Interviewer: A tryptophan sits on a strand at this site on our target, a bacterial DUF2093 domain-containing protein. The target's sequence is: MLTTPAGRLARLHYLPGTFRQLSPGDHVLCAVTGAKIPLDLLRYWSAERQEAYASAEISTKRLLGQV

The binder is a nanobody, numbered sequentially rather than by an antibody scheme, and it starts as: QVQLVETGGGLVQPGGSLRLSCTASGFTDSNYFMNWVRQAPGKGLEWLSGIDSNGGTTYYADSVKGRFTISRDNAKNTLYLQMNSLQPDDTAVYFCAKLKLSDRYGGGGGNVTFYWGQGTQVTVSS

Backbone model:
């Protein structure tokens, strides 16, 4: 019987070109909005800040210090 | 060497229009988000508008919706901002800004980094 990580928050380690999953889970949260980001849809993150972002717009505002 | 160079600023009367250009060079990535940001005298940075790599999705701050239009010409690596109905409180240095993804194959996810140019001055005064 396979145990699915559905509904669980994953811990990730972010690298410039990829991420490594550190704990079971199927999503992370946007650091700015709190929105759930499924791991297979995760596109934007900061390795320096170890943060994930829901969109390019949110990423931009975060990096500009406006959120 | 990556560069963003803004042009098209100047002095304009209230109610007037300007078109800003930003030429990007030295970038090798194919998937990036481009933006306009301004800084008024004595104020912080204000994000105004953004556009995705193919021009299909545009974003605007409430303060400029309906007056400003972002566009891009990918063949020329140039970003534009058409500014209409300019008022004195639009006076600022306007910066072109690029969000770059660090991906191995293009189009995938990655670490975000941010580049911007030197800016171009827009002054709205009678």
């Amino acid at each position: 019987m396979l145990t699915t990580p559905a509904g669980r928050l994953a811990r990730l380690h972010y690298l410039p070109g990829t991420f490594r999953q550190l704990s079971p889970g199927d999503h992370v949260l946007c650091a700015v909005t709190g929105a759930k980001i499924p791991l297979d849809l995760l596109r934007y993150w900061s390795a320096e800040r170890q943060e994930a972002y829901a969109s390019a717009e949110i990423s931009t505002k975060r990096l500009l210090g406006q959120v | 060497q990556v560069q963003l160079v803004e042009t098209g600023g100047g002095l304009v009367q209230p109610g007037g229009s300007l078109r800003l250009s930003c030429t990007a060079s030295g970038f090798t990535d194919s998937n990036y988000f481009m933006n306009w940001v301004r800084q008024a005298p004595g104020k912080g940075l204000e994000w105004l508008s953004g556009i995705d790599s193919n021009g299909g999705t545009t974003y605007y701050a409430d303060s400029v919706k309906g007056r400003f239009t972002i566009s891009r010409d990918n063949a020329k690596n140039t970003l534009y901002l058409q500014m209409n109905s300019l008022q004195p409180d639009d006076t600022a240095v306007y910066f072109c800004a690029k969000l770059k993804l660090s991906d191995r194959y293009g189009g995938g996810g990655g670490n975000v980094t941010f580049y911007w140019g030197q800016g171009t001055q827009v002054t709205v005064s009678s």

Designer: Every structure and binding outcome here is computed, not measured. Each mutant is made from the current lead, and only improvements carry forward.

Interviewer: How does glutamate in place of Ser102, in the binder's CDR3 loop, change affinity?

Designer: It is predicted to raise it. The starting design has no reliable placement on the target, whereas this mutant settles with Glu102 grazing the target's Pro16 and Gly17. Such light contact hardly explains the gain, but this becomes the current lead.

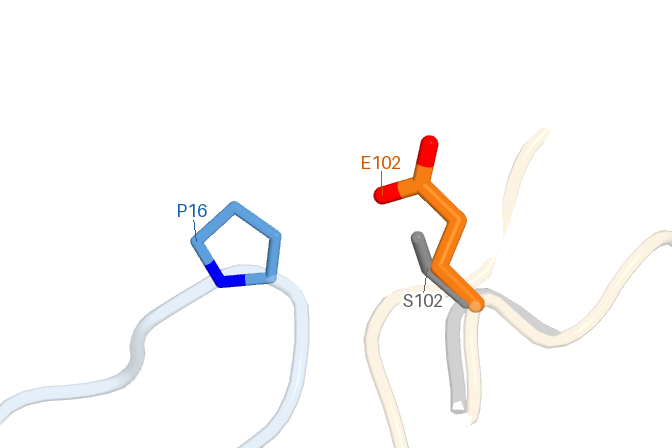
Glutamate (orange) in place of Ser102 (gray), with the target's Pro16 in blue. In every panel, a dashed line is a polar contact in that particular model; the description keeps to bonds found in a majority of the models.

Interviewer: Is the mutant with histidine in place of Leu99, also in CDR3, a stronger binder?

Designer: No, it is predicted to be weaker. Leucine rests against Ala56 and Ser59 on a target helix, and with histidine the binding mode becomes uncertain. A rigid, polar ring may fit that surface poorly.

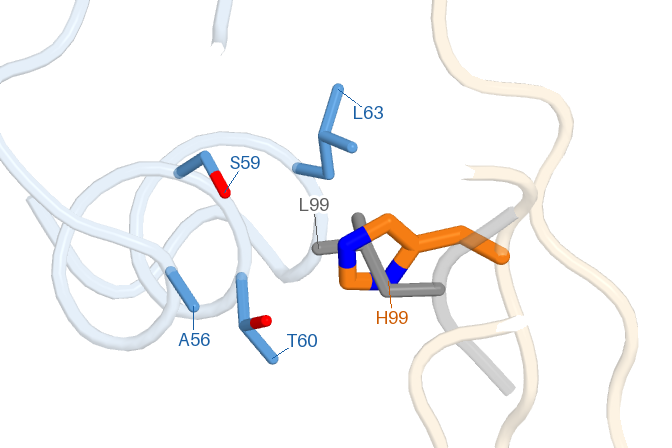
Histidine in place of Leu99, with the target's Ala56, Ser59, Thr60 and Leu63.

Interviewer: Should arginine in place of Gly108, in CDR3, be avoided?

Designer: Not necessarily; it is modelled as about neutral. Glycine's backbone hydrogen-bonds to the target's Arg43, while arginine only brushes Leu42 and Arg43. That bond seems dispensable, and the current lead stays.

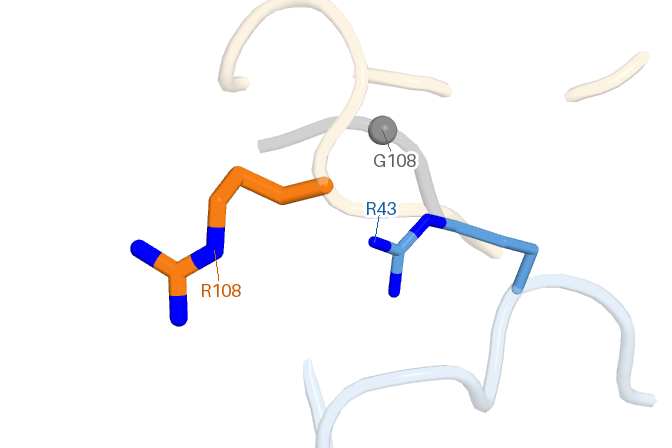
Arginine in place of Gly108, with the target's Arg43.

Interviewer: What does isoleucine in place of Leu101, in CDR3, do to affinity?

Designer: Predicted affinity rises, so the mutation is kept. Either side chain lies against the target's Tyr44. Elsewhere, the binder's Asn35 and Trp47 gain contact with the target's Thr60 and Glu57 respectively, while Gly108 loses its hydrogen bond. Branching nearer the backbone may reseat the loop and bring the binder closer to the helix.

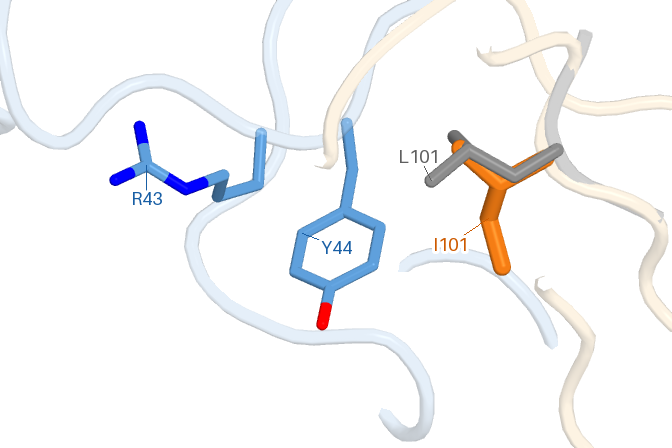
Isoleucine in place of Leu101, with the target's Arg43 and Tyr44.

Interviewer: Does alanine in place of Val112, in CDR3, make a stronger binder?

Designer: No, a far weaker one is predicted. Valine nestles among the target's Tyr44, Tyr53, Ser59 and Leu63, and pairs backbone to backbone with Trp45. The mutant finds no settled position, probably because alanine is too small to fill that largely hydrophobic patch.

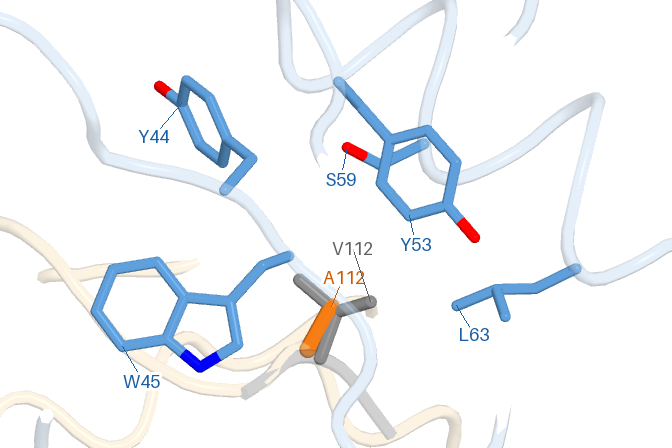
Alanine in place of Val112, with the target's Tyr44, Trp45, Tyr53, Ser59 and Leu63.

Interviewer: Should we avoid tryptophan in place of Glu102?

Designer: Yes, computed binding drops sharply. Glutamate only skims the target's Pro16 and Gly17, yet tryptophan leaves the docking uncertain. Since serine also does worse, glutamate's charge or reach may matter, though the contacts don't show how.

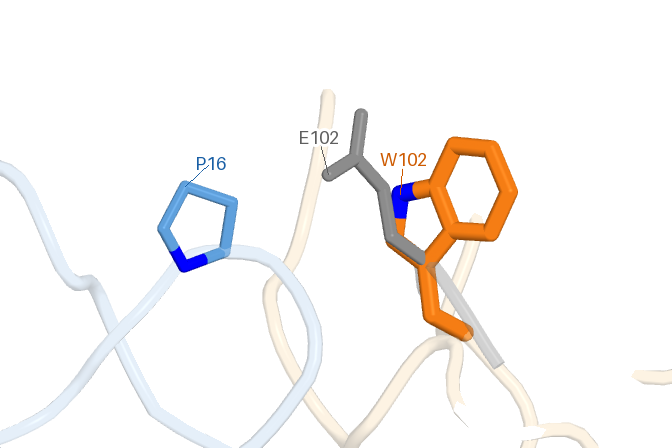
Tryptophan in place of Glu102, with the target's Pro16.

Interviewer: How does leucine in place of Asn111, in CDR3, change affinity?

Designer: It is expected to lower it greatly. Asparagine lies against the target's Pro16, shares a backbone hydrogen bond with it, and also bonds to the backbone of Ala47. Leucine gives no dependable complex. It is similar in size, so the missing amide is the likely cause.

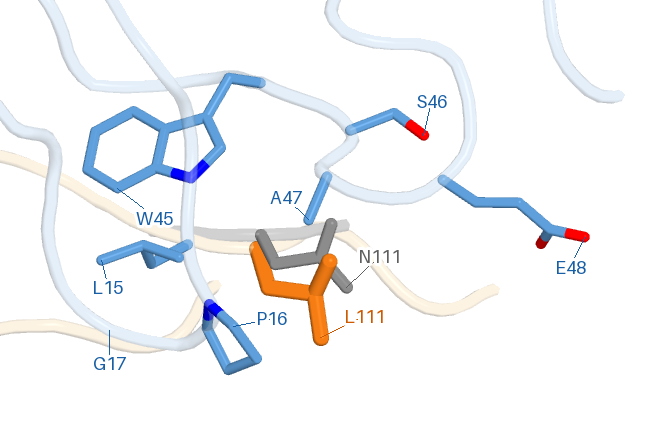
Leucine in place of Asn111, with target residues including Pro16, Trp45 and Ala47.

Interviewer: Is the mutant with tyrosine in place of Asn111 stronger?

Designer: No, it is modelled as far weaker. The fit against the target's Pro16 and Ala47 gives way to an uncertain placement. Tyrosine can form hydrogen bonds, but its hydroxyl presumably sits too far out to replace the compact amide.

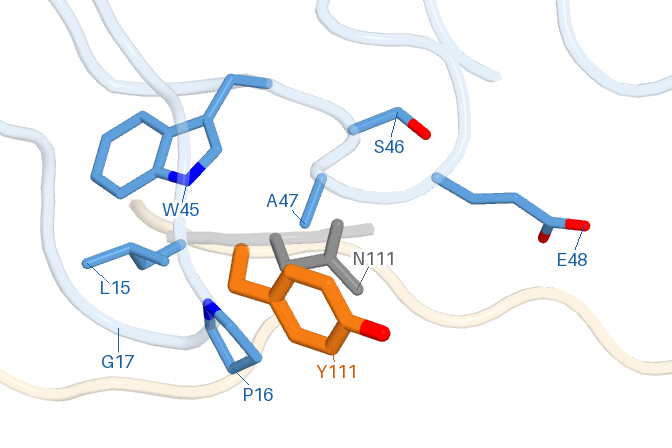
Tyrosine in place of Asn111, with target residues including Pro16, Ser46 and Ala47.

Interviewer: Should histidine in place of Leu99 be avoided now that the current lead carries Ile101?

Designer: Yes, predicted binding falls steeply this time. Leucine still meets the target's Ala56 and Ser59, and histidine again leaves no clear binding mode, so the nearby isoleucine doesn't rescue it.

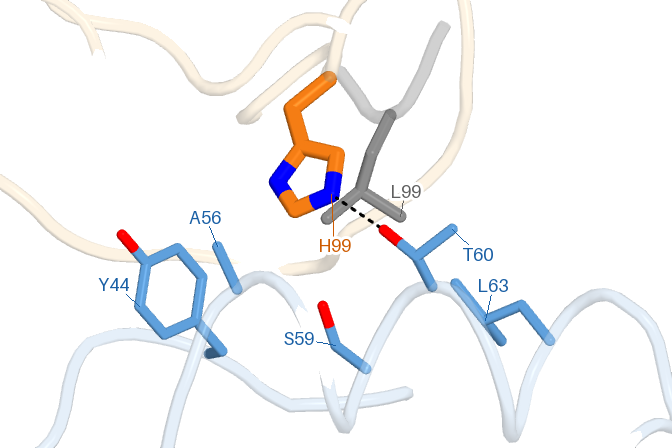
Histidine in place of Leu99, with target residues including Tyr44, Ala56 and Ser59.

Interviewer: What happens to affinity with tryptophan in place of Gly110, in CDR3?

Designer: It is predicted to plunge. Glycine makes backbone hydrogen bonds with the target's Arg43 and Trp45, much as neighboring strands do. The mutant can't be placed reliably, perhaps because this pairing favors glycine's small size and flexibility.

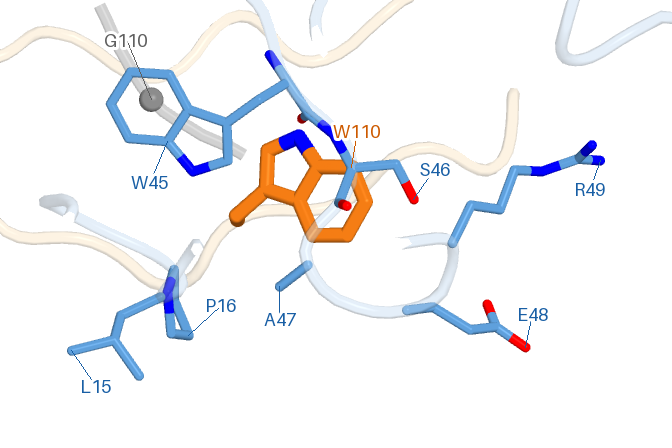
Tryptophan in place of Gly110, overlaid on the current lead's pose, with target residues including Pro16, Trp45 and Ala47.

Interviewer: Does glutamate in place of Val112 strengthen binding?

Designer: No, computed binding is much weaker. Valine's seat among the target's Tyr44, Tyr53, Ser59 and Leu63 gives way to no definite arrangement. Burying a charge there is probably costly.

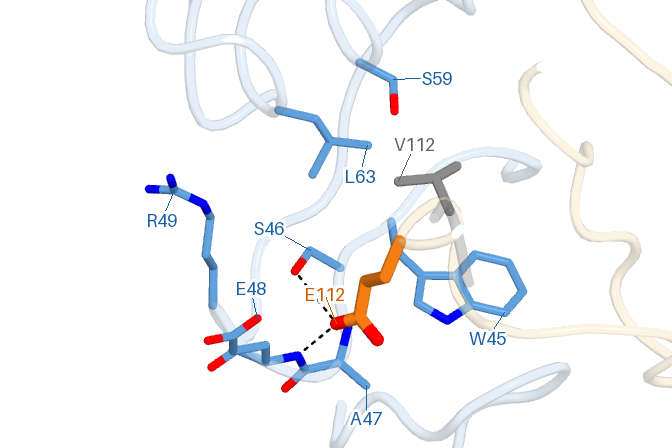
Glutamate in place of Val112, with target residues including Trp45, Ser59 and Leu63.

Interviewer: Is methionine in place of Gly110 one to avoid?

Designer: Yes, a large loss of binding is predicted. Where glycine pairs with the target's Arg43 and Trp45, methionine yields no trustworthy placement. Even a flexible side chain seems unwelcome.

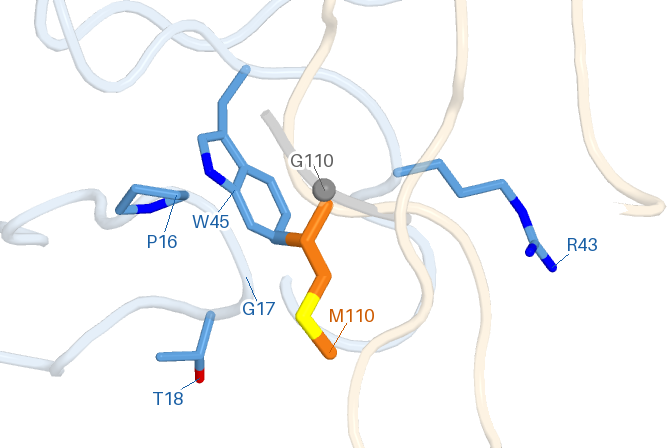
Methionine in place of Gly110, with target residues including Pro16, Arg43 and Trp45.

Interviewer: How does leucine in place of Phe114, in CDR3, change affinity?

Designer: It is predicted to raise it substantially, and this mutant becomes the current lead. Phenylalanine contacts the target's Thr60, Leu63 and Leu64. Leucine keeps only Leu63 and Leu64, while the binder's Glu102 now presses against the target's Pro16. A smaller hydrophobic side chain may let the whole loop sit better.

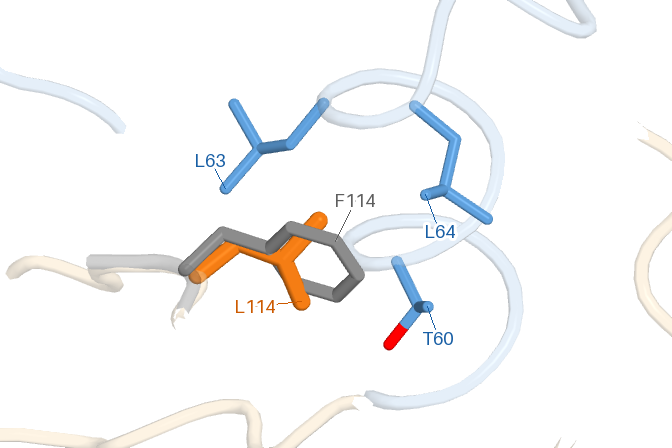
Leucine in place of Phe114, with the target's Thr60, Leu63 and Leu64.

Interviewer: Is the mutant with phenylalanine in place of Gly110 a stronger binder?

Designer: No, it is predicted to be far weaker. It keeps the backbone bonds to the target's Arg43 and Trp45 and adds packing against Arg43. But the binder's Glu102 loses its packing and Asn111 its backbone bond with the target's Pro16, and Val112 parts from the target's Ser59. Making room for the ring apparently disturbs the rest of the loop.

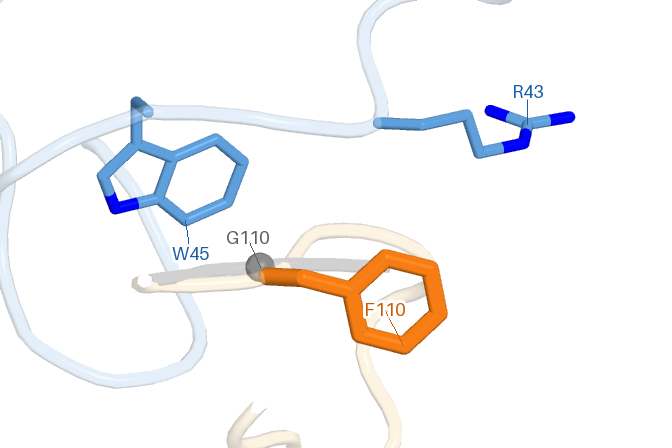
Phenylalanine in place of Gly110, with the target's Arg43 and Trp45.

Interviewer: Should phenylalanine in place of Tyr59, in CDR2, be avoided?

Designer: Not necessarily; expected binding is about the same, and the mutation isn't kept. Either ring just grazes the target's Glu57, so the hydroxyl seems to contribute little.

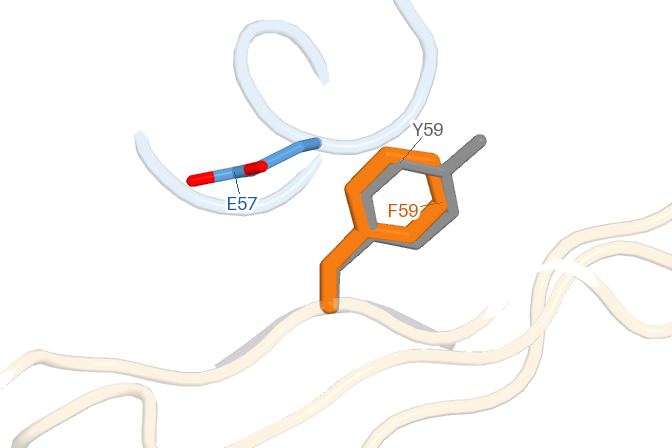
Phenylalanine in place of Tyr59, with the target's Glu57.

Interviewer: What does tyrosine in place of Ile101 do to affinity?

Designer: It lowers predicted affinity a great deal. Both residues lean on the target's Tyr44, so the contacts don't explain the loss. Shape may matter, given that isoleucine also outdoes leucine.

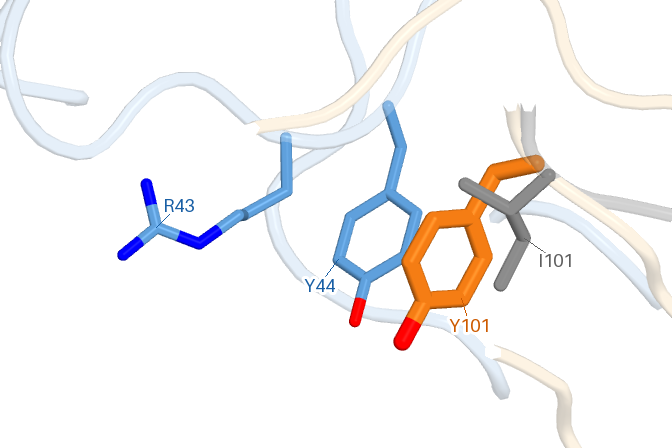
Tyrosine in place of Ile101, with the target's Arg43 and Tyr44.

Interviewer: Does serine in place of Leu99 give a stronger binder?

Designer: No, it is modelled as weaker. Serine trades packing against the target's Ala56 and Ser59 for a hydrogen bond to Thr60. The binder's Tyr105 gains the target's Gly17, but Val112 loses the target's Tyr53. As with histidine, polarity seems a poor substitute for leucine's nonpolar bulk.

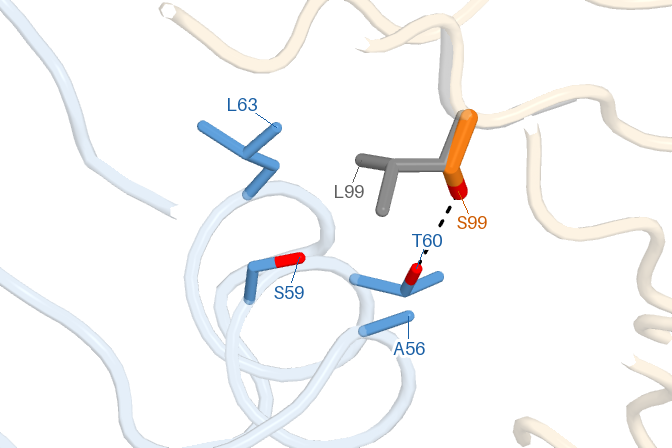
Serine in place of Leu99, with the target's Ala56, Ser59, Thr60 and Leu63.

Interviewer: Should we avoid tyrosine in place of Phe33, in CDR1?

Designer: Yes, predicted binding drops. Both rings cover the target's Ala56 and Glu57, and the binder's Leu45 even gains a backbone hydrogen bond to the target's Gln66. The contacts leave this loss unexplained.

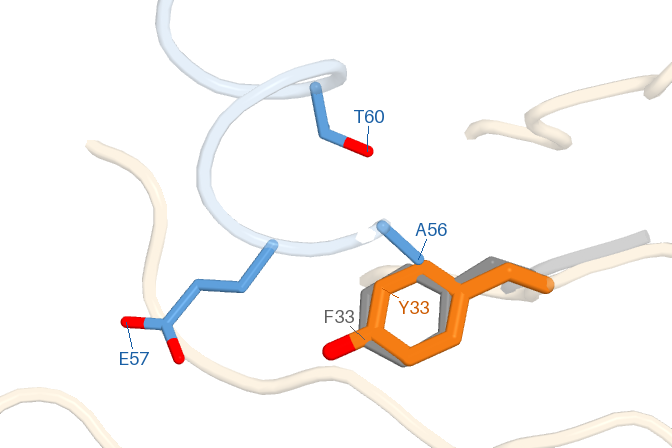
Tyrosine in place of Phe33, with the target's Ala56, Glu57 and Thr60.

Interviewer: How does tyrosine in place of Asn35, in CDR1, change affinity?

Designer: Computed affinity falls sharply. Tyrosine keeps asparagine's contact with the target's Thr60 and adds hydrogen bonds to it and to the backbone of Ala56. However, the binder's Phe33 and Val112 lose the target's Glu57 and Ser59 respectively, suggesting that the larger ring displaces its neighbors.

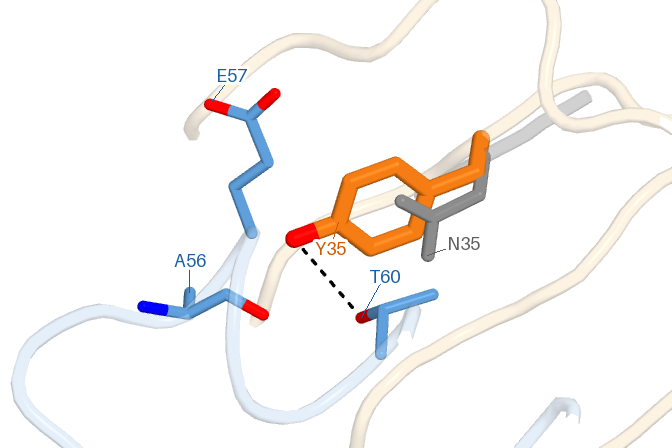
Tyrosine in place of Asn35, with the target's Ala56, Glu57 and Thr60.

Interviewer: Which design comes out best overall?

Designer: The one with glutamate in place of Ser102, isoleucine in place of Leu101 and leucine in place of Phe114. It is predicted to bind far better than the start, with a confidently modelled interface. Its sequence is: QVQLVETGGGLVQPGGSLRLSCTASGFTDSNYFMNWVRQAPGKGLEWLSGIDSNGGTTYYADSVKGRFTISRDNAKNTLYLQMNSLQPDDTAVYFCAKLKIEDRYGGGGGNVTLYWGQGTQVTVSS

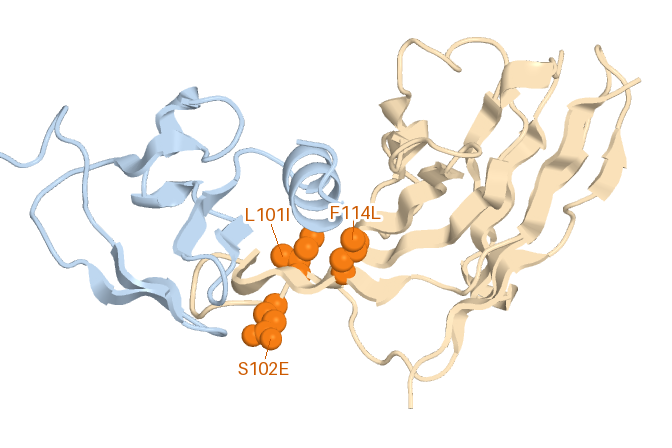
The final complex, with the target pale blue, the binder pale orange and the mutated side chains as orange spheres.

Interviewer: So what does this target want from a binder?

Designer: The predictions favor a CDR3 that pairs with the target's backbone around Trp45. That means glycine at binder position 110, asparagine at 111 to link the target's Pro16 and Ala47, and valine at 112 for the hydrophobic patch. They also favor medium aliphatic side chains, with Leu99 and Leu114 on the target's helix and Ile101 on its Tyr44, plus Glu102 beside its Pro16.

In CDR1, Phe33 and Asn35 meet the helix, and both fare better than tyrosine. The binder's framework residues Val37, Trp47 and Trp116 also touch that helix, and its Arg104 lies on the target's Phe19 and Trp45, near the like-charged Arg43, though no mutant tests these.

The predictions argue against bulk at 110, a smaller or charged residue at 112, polar residues at 99, and aromatic rings at 101, 102, 111 or 114. They favor preserving the loop's overall fit over adding a contact at its expense.